# Nanobody variants against a four helix bundle protein from Bacteroidota

Target, a four helix bundle protein from Bacteroidota: MEKIEFIKQFKNRTKKLSVDIILMYNTLKKTEATKVIGYQIIKSATSTAANYRASCISRSKKEFYSKISITVEEADETVFWLEILRDSELASRKIIDPLLKEAEEIVKVVSKARKNTSFD

Starting nanobody, numbered sequentially along the chain: QLQLVESGGGLVQPGGSLRLSCAASGFDFEFYWMAWVRQPHGKGLEYIAQISGISGATYYSDSVKGRFTISRDNAKNTLYLQMNSLKPEDTAMYYCAKSDSAIPGVVDYKGQGTQVTVSS

Predicted complex (target, then binder):
Amino acid sequence: MEKIEFIKQFKNRTKKLSVDIILMYNTLKKTEATKVIGYQIIKSATSTAANYRASCISRSKKEFYSKISITVEEADETVFWLEILRDSELASRKIIDPLLKEAEEIVKVVSKARKNTSFD
Amino acid sequence: QLQLVESGGGLVQPGGSLRLSCAASGFDFEFYWMAWVRQPHGKGLEYIAQISGISGATYYSDSVKGRFTISRDNAKNTLYLQMNSLKPEDTAMYYCAKSDSAIPGVVDYKGQGTQVTVSS
Repeated sequence: MEKIEFIKQFKNRTKKLSVDIILMYNTLKKTEATKVIGYQIIKSATSTAANYRASCISRSKKEFYSKISITVEEADETVFWLEILRDSELASRKIIDPLLKEAEEIVKVVSKARKNTSFD
Repeated sequence: QLQLVESGGGLVQPGGSLRLSCAASGFDFEFYWMAWVRQPHGKGLEYIAQISGISGATYYSDSVKGRFTISRDNAKNTLYLQMNSLKPEDTAMYYCAKSDSAIPGVVDYKGQGTQVTVSS
């Protein structure tokens, strides 16, 4: 797959995870616990997508590394909140397990992109 | 043009096996979750199985878990469903489905279907 086509599709993939998480959240019983977790996971998922898009228009390797590092952190936080939902049994594993796998795959991709942007 | 063409359906006795295929074209097959869904006569669509694009992670409905195996060949743009230990209640029209969502049962596009009939 060409680099430009990969970037285009990966932008869409991170955005779609954000939408899927919002849709999943809308199916949860609304309690203080699910509201707190929902705020955090929606924030981290949408920040992953937004920062990945920002990294794709960076003007230098240093700027790219900065933006992709934020992307990695936010993607990993999204994994964490999905694990919390799974382990607290606040969401169905039928829905959570595929979303968690998708978030983990995103972390792997953006971590490799950051690693490949060594300044040394 | 996006196309999904299912094949491999037919008449089989209870306990038998069938392998369904789905030829995909018109999109970057390897980037999307793919799924099999089925529709028994006079009933709604039933989610059966899904497979992620990059990692090939698989998930199954409880009704087919352990009997059916979803797989894909990204080089051939082909999705498969191996159906073993078939039961009369597996009789349905089977559809190959494309989704850009990890949420089970979300279908963006499905093909024309292939009929599977399990009868003595």

All structures, and all judgments of whether binding rises, falls or holds, are computed rather than measured.

## S101R

Predicted binding to the target after S101R is greatly reduced. In the starting design, the first reference, binder S101 hydrogen-bonds to target D20. Arginine could in principle pair with that carboxylate, but the variant cannot be placed reliably, which suggests too little room for a long side chain.

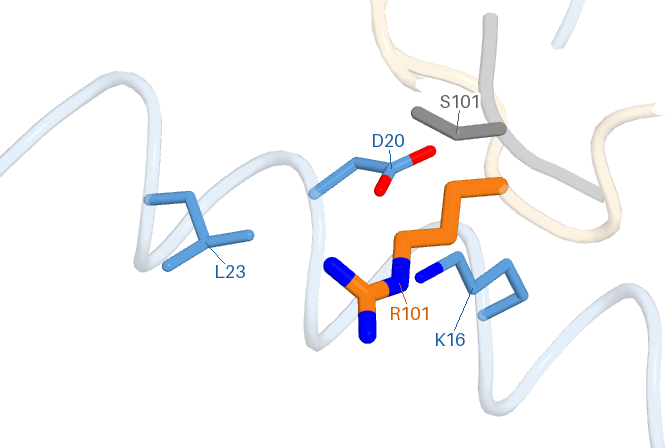
S101R overlaid on the reference pose, with the old side chain gray, the new one orange and target K16, D20 and L23 blue. These views use one predicted model apiece and draw its polar contacts as dashes; some don't hold up in repeat predictions, and the text doesn't count them.

## D100N

Modelled binding with D100N worsens. Binder D100 rests against target K16, whereas the asparagine design has no dependable pose. The amide keeps the size of aspartate but removes its charge, so lost attraction to the lysine is a plausible cause.

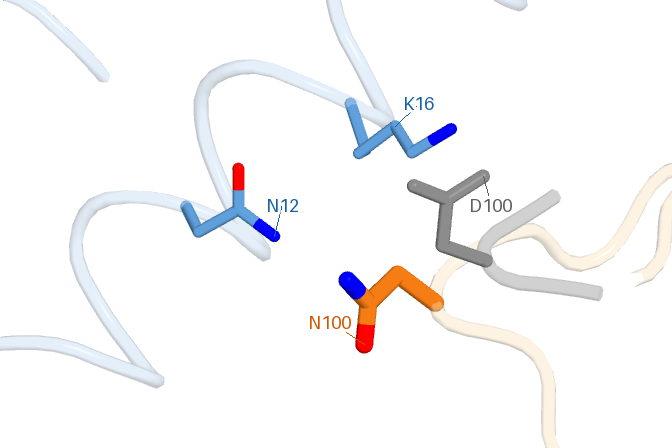
D100N beside target N12 and K16.

## I54F and D100S

In silico, I54F with D100S should lower affinity for the target. Binder I54 only grazes target R13 and E105, while binder D100 lies against target K16. The new design's contacts are uncertain, and either the added bulk or the lost charge could be responsible.

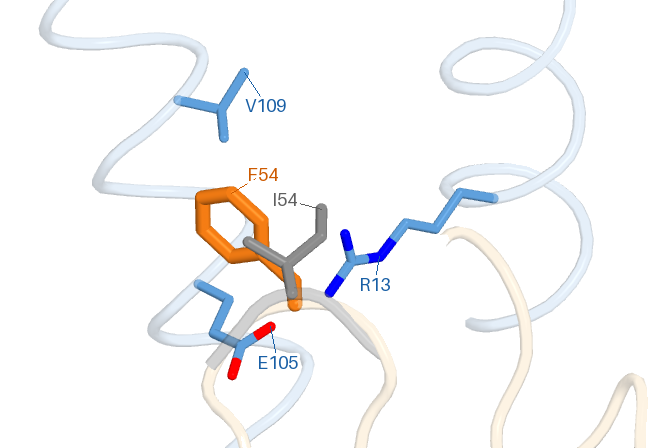
I54F overlaid on the reference pose, near target R13, E105 and V109.

## Y59F

The predicted result of Y59F is improved binding. Binder Y59 lies against target D97 and P98 and hydrogen-bonds to the D97 backbone. Phenylalanine gives up that bond but keeps the packing, suggesting that the hydroxyl does not repay the cost of removing it from water. This design becomes the reference.

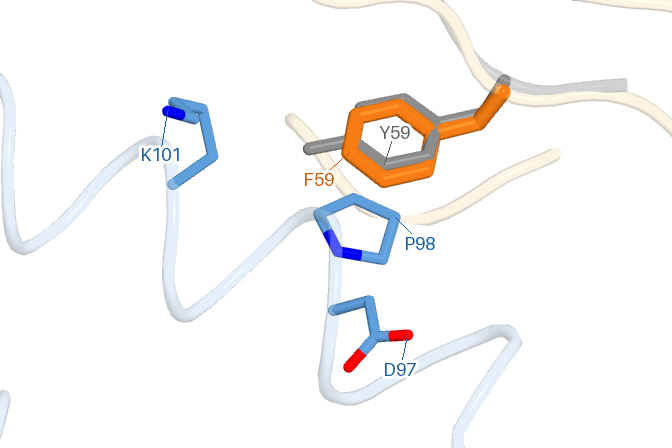
Y59F beside target D97, P98 and K101.

## A102G

Owing to A102G, the modelled complex weakens sharply. Binder A102 nestles against P98, L99 and E102 on a target helix, and the glycine design finds no reliable placement. Removing the methyl group probably both leaves a gap and loosens the binder's CDR3 loop.

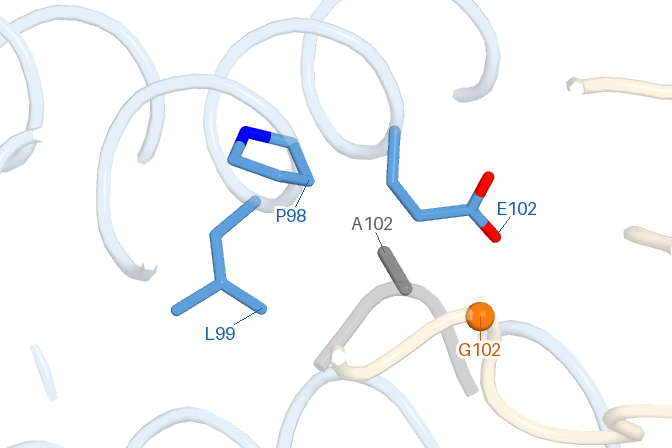
A102G overlaid on the reference pose, with target P98, L99 and E102.

## W33N

The W33N design is predicted to bind far more weakly than the reference. Binder W33 packs against target P98 and K101 and hydrogen-bonds to target E102. Asparagine, for which no trustworthy pose emerges, can donate a hydrogen bond but presumably lacks the reach and broad surface of the indole.

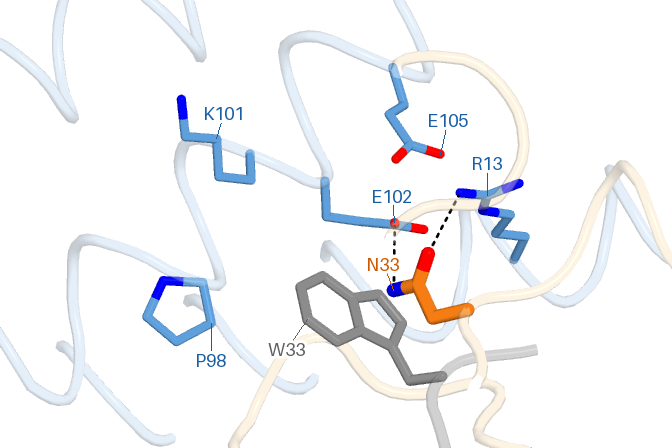
W33N with target R13, P98, K101, E102 and E105.

## W33Q

Computed binding after W33Q is also greatly reduced. Glutamine reaches further than asparagine, yet the binding mode is again unresolved. Together, the two replacements suggest that an amide cannot stand in for a large ring against target P98 and K101.

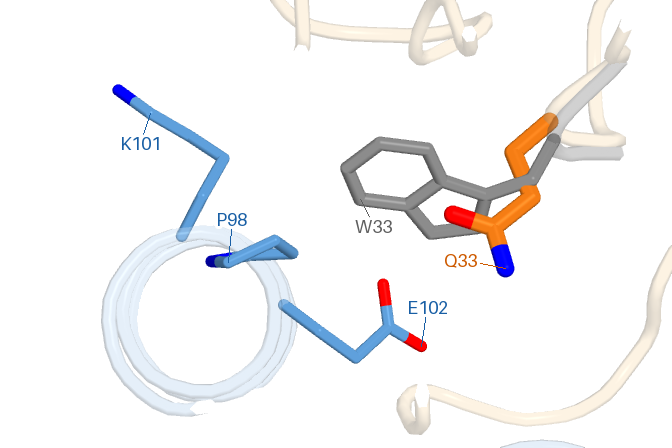
W33Q overlaid on the reference pose, with target P98, K101 and E102.

## I103H

Predicted binding with I103H worsens markedly. Binder I103 packs against target D20, and although histidine might hydrogen-bond to that acid, the design has no well-defined pose. The site may need the shape and nonpolar surface of isoleucine more than a polar partner.

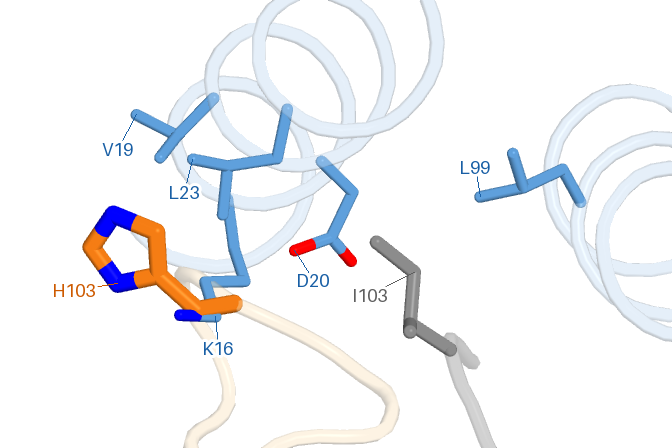
I103H overlaid on the reference pose, among target K16, V19, D20, L23 and L99.

## S52G and F59Y

In silico, S52G with F59Y should lower affinity substantially. Binder S52 hydrogen-bonds to target E105, and binder F59 rests on target D97 and P98. The variant cannot be positioned with confidence. Glycine removes the bonding hydroxyl and tyrosine restores a less favored ring, so both may contribute.

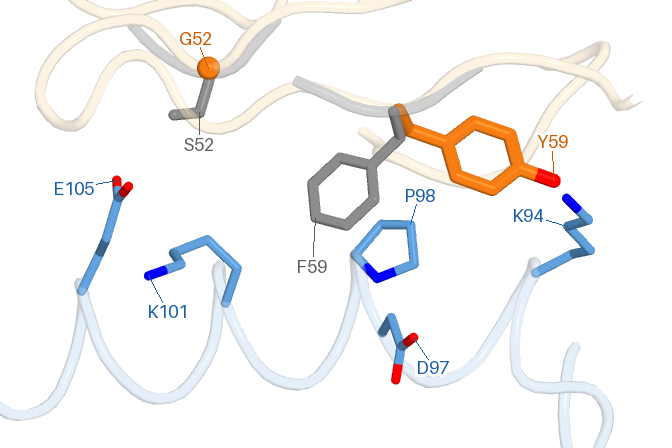
S52G and F59Y overlaid on the reference pose, with target K94, D97, P98, K101 and E105.

## D28T

For D28T, the computed outcome is improved binding. Binder D28 touches target M1 in the reference and lies close to the like-charged target E5 in the starting design. Threonine only brushes E5, so the gain more likely reflects relief of repulsion than added packing. The reference now carries D28T and Y59F.

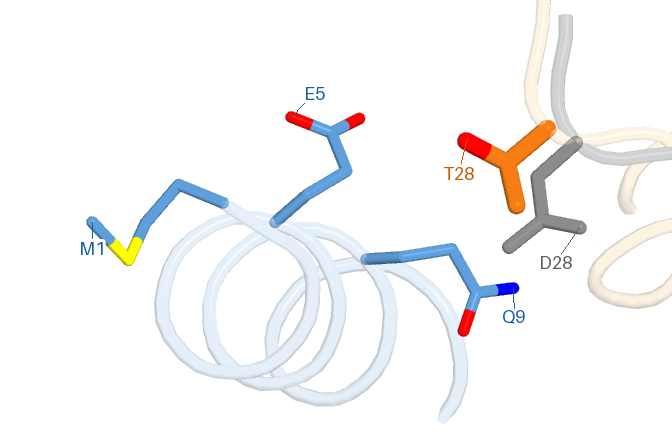
D28T near target M1, E5 and Q9.

## F59Y

With F59Y alone, the complex is expected to weaken. Binder F59 now packs against target D97, P98 and K101. Tyrosine regains the hydrogen bond to the D97 backbone but loses the K101 contact, apparently a poor exchange. The loss is smaller than with S52G included, hinting that binder S52 matters, although the references differ.

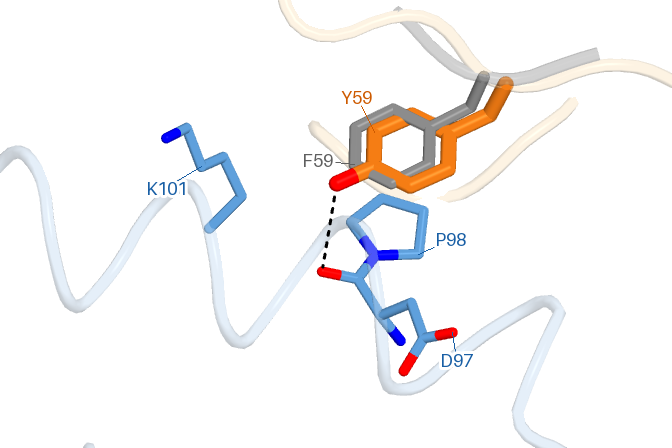
F59Y beside target D97, P98 and K101.

## F59L

The F59L design is computed to bind far more weakly than the reference. Leucine remains hydrophobic but yields no credible pose. The surface formed by target D97, P98 and K101 seems to need a flat aromatic ring, consistent with the milder penalty for tyrosine.

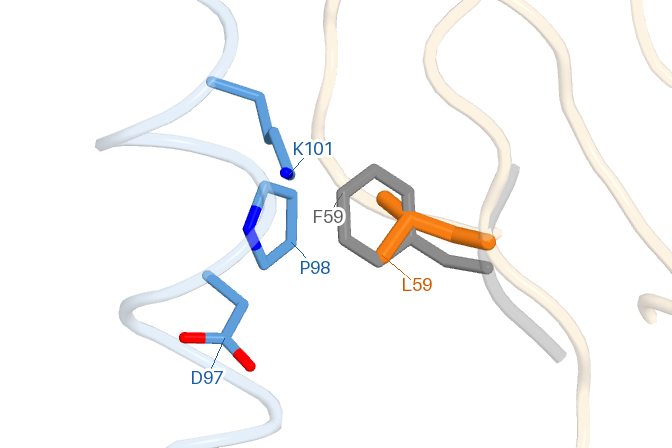
F59L beside target D97, P98 and K101.

## T28P and P104L

Predicted binding after T28P and P104L is greatly reduced. Binder position 28 trades a glancing contact with target E5 for packing against target M1 and Q9, while binder L104 meets target P98 as the proline does. Elsewhere, the binder's S55 backbone gains a hydrogen bond to target E105, and binder I103 reaches target L23. These contacts do not explain the loss, which cannot be assigned to either replacement.

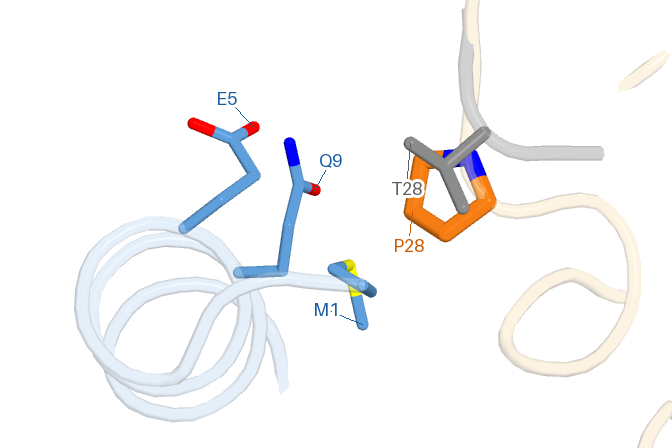
T28P near target M1, E5 and Q9.

## I103N

Modelled binding with I103N worsens severely. Binder I103 lies against target D20, whereas the asparagine design cannot be reliably located on the target. Both a compact amide and the larger histidine fare badly, which points to lost hydrophobic packing more than to crowding.

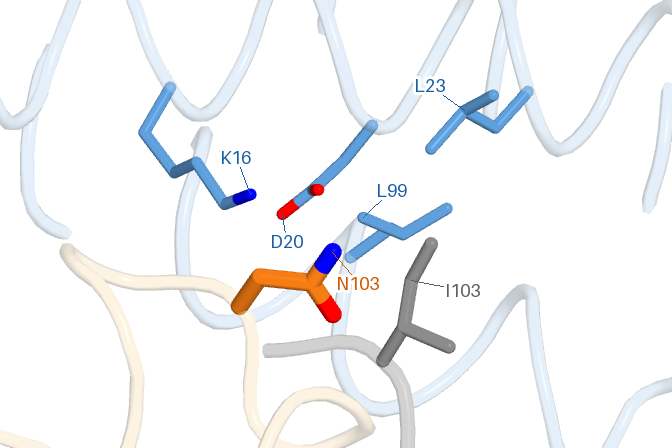
I103N overlaid on the reference pose, among target K16, D20, L23 and L99.

## Y32F

In silico, Y32F should lower affinity for the target. Binder Y32 skims target Q9, and phenylalanine packs against it more fully. Binder W33 also gains packing with target E102, and the binder's S55 backbone bonds to target E105. The contacts leave the decline unexplained.

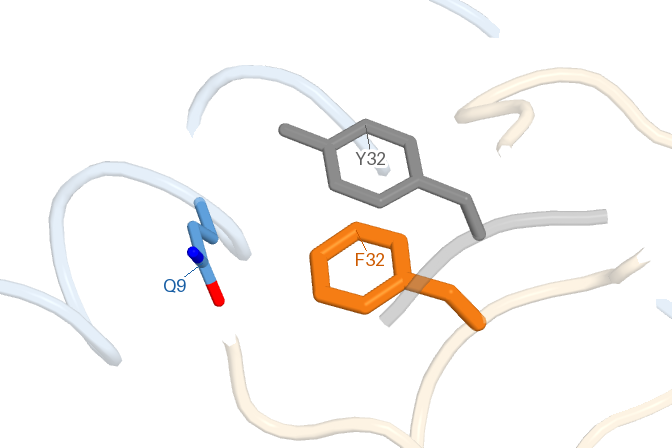
Y32F beside target Q9.

## Q50W and D100N

The predicted result of Q50W with D100N is much poorer binding. Binder Q50 has only marginal contact with target P98, binder D100 rests on target K16, and the variant's placement is uncertain. D100N alone costs less in the starting design, so the bulky tryptophan may add a penalty of its own.

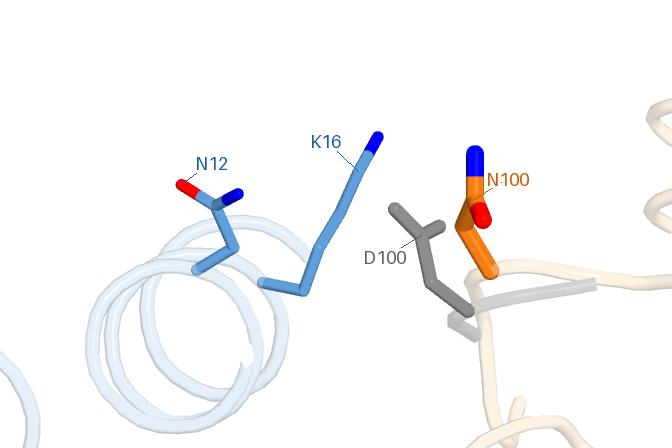
D100N, from the design also carrying Q50W, beside target N12 and K16.

## E30S and G53P

Owing to E30S and G53P, the modelled complex strengthens. Neither binder position makes a lasting target contact in the reference, and S30 still makes none. Binder P53, however, packs against target R13. Its neighbor I54 gains packing and a backbone hydrogen bond with target E105, and binder W33 settles against target E102. Proline may hold CDR2 in a suitable shape, but its effect cannot be separated from removal of the charge at position 30. Both replacements are kept.

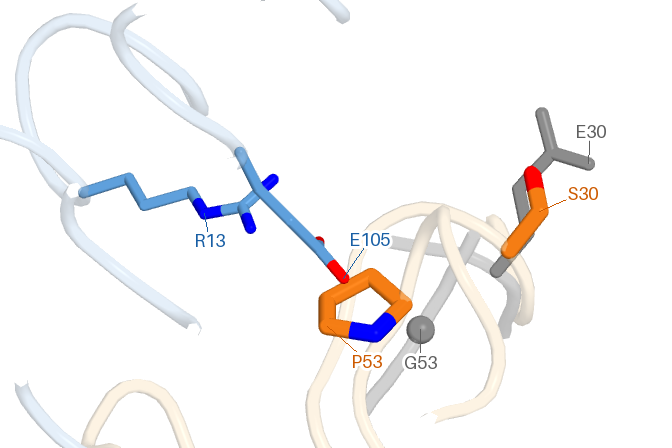
G53P and E30S, with target R13 and E105.

## D28T, E30S, G53P and Y59F together

The best design overall, predicted to bind far better than the start, is: QLQLVESGGGLVQPGGSLRLSCAASGFTFSFYWMAWVRQPHGKGLEYIAQISPISGATFYSDSVKGRFTISRDNAKNTLYLQMNSLKPEDTAMYYCAKSDSAIPGVVDYKGQGTQVTVSS

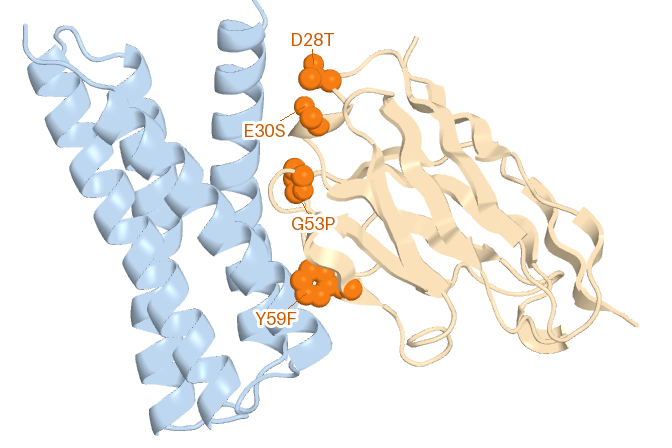
The final complex, with the target pale blue, the binder pale orange and the side chains that differ from the start as orange spheres.

In this confidently modelled interface, the predictions favor aromatic and compact nonpolar side chains against the target helix spanning D97 to E105. Binder W33 and F59 cover target P98 and K101, with W33 also bonding to target E102, while binder A102 and P104 close around target P98. Polar contacts border this patch: binder S52, S55 and the I54 backbone hydrogen-bond to target E105, and binder D62 forms a salt bridge with target K94.

Along target E5 to D20, the predictions favor a neutral threonine at binder position 28, near target E5, and retention of binder Y32, which joins binder F31 against target Q9. In CDR3 they favor aspartate at 100, which now bonds to target N12, a small hydrogen-bond donor at 101 for target D20, and a branched hydrophobic residue at 103. Binder P53, against target R13, is supported only in combination with S30.

The predictions disfavor amides at binder position 33, leucine or tyrosine at 59, loss of the charge at 100, arginine at 101, glycine at 102 and polar side chains at 103. An added contact or hydrogen bond does not by itself mean better predicted binding.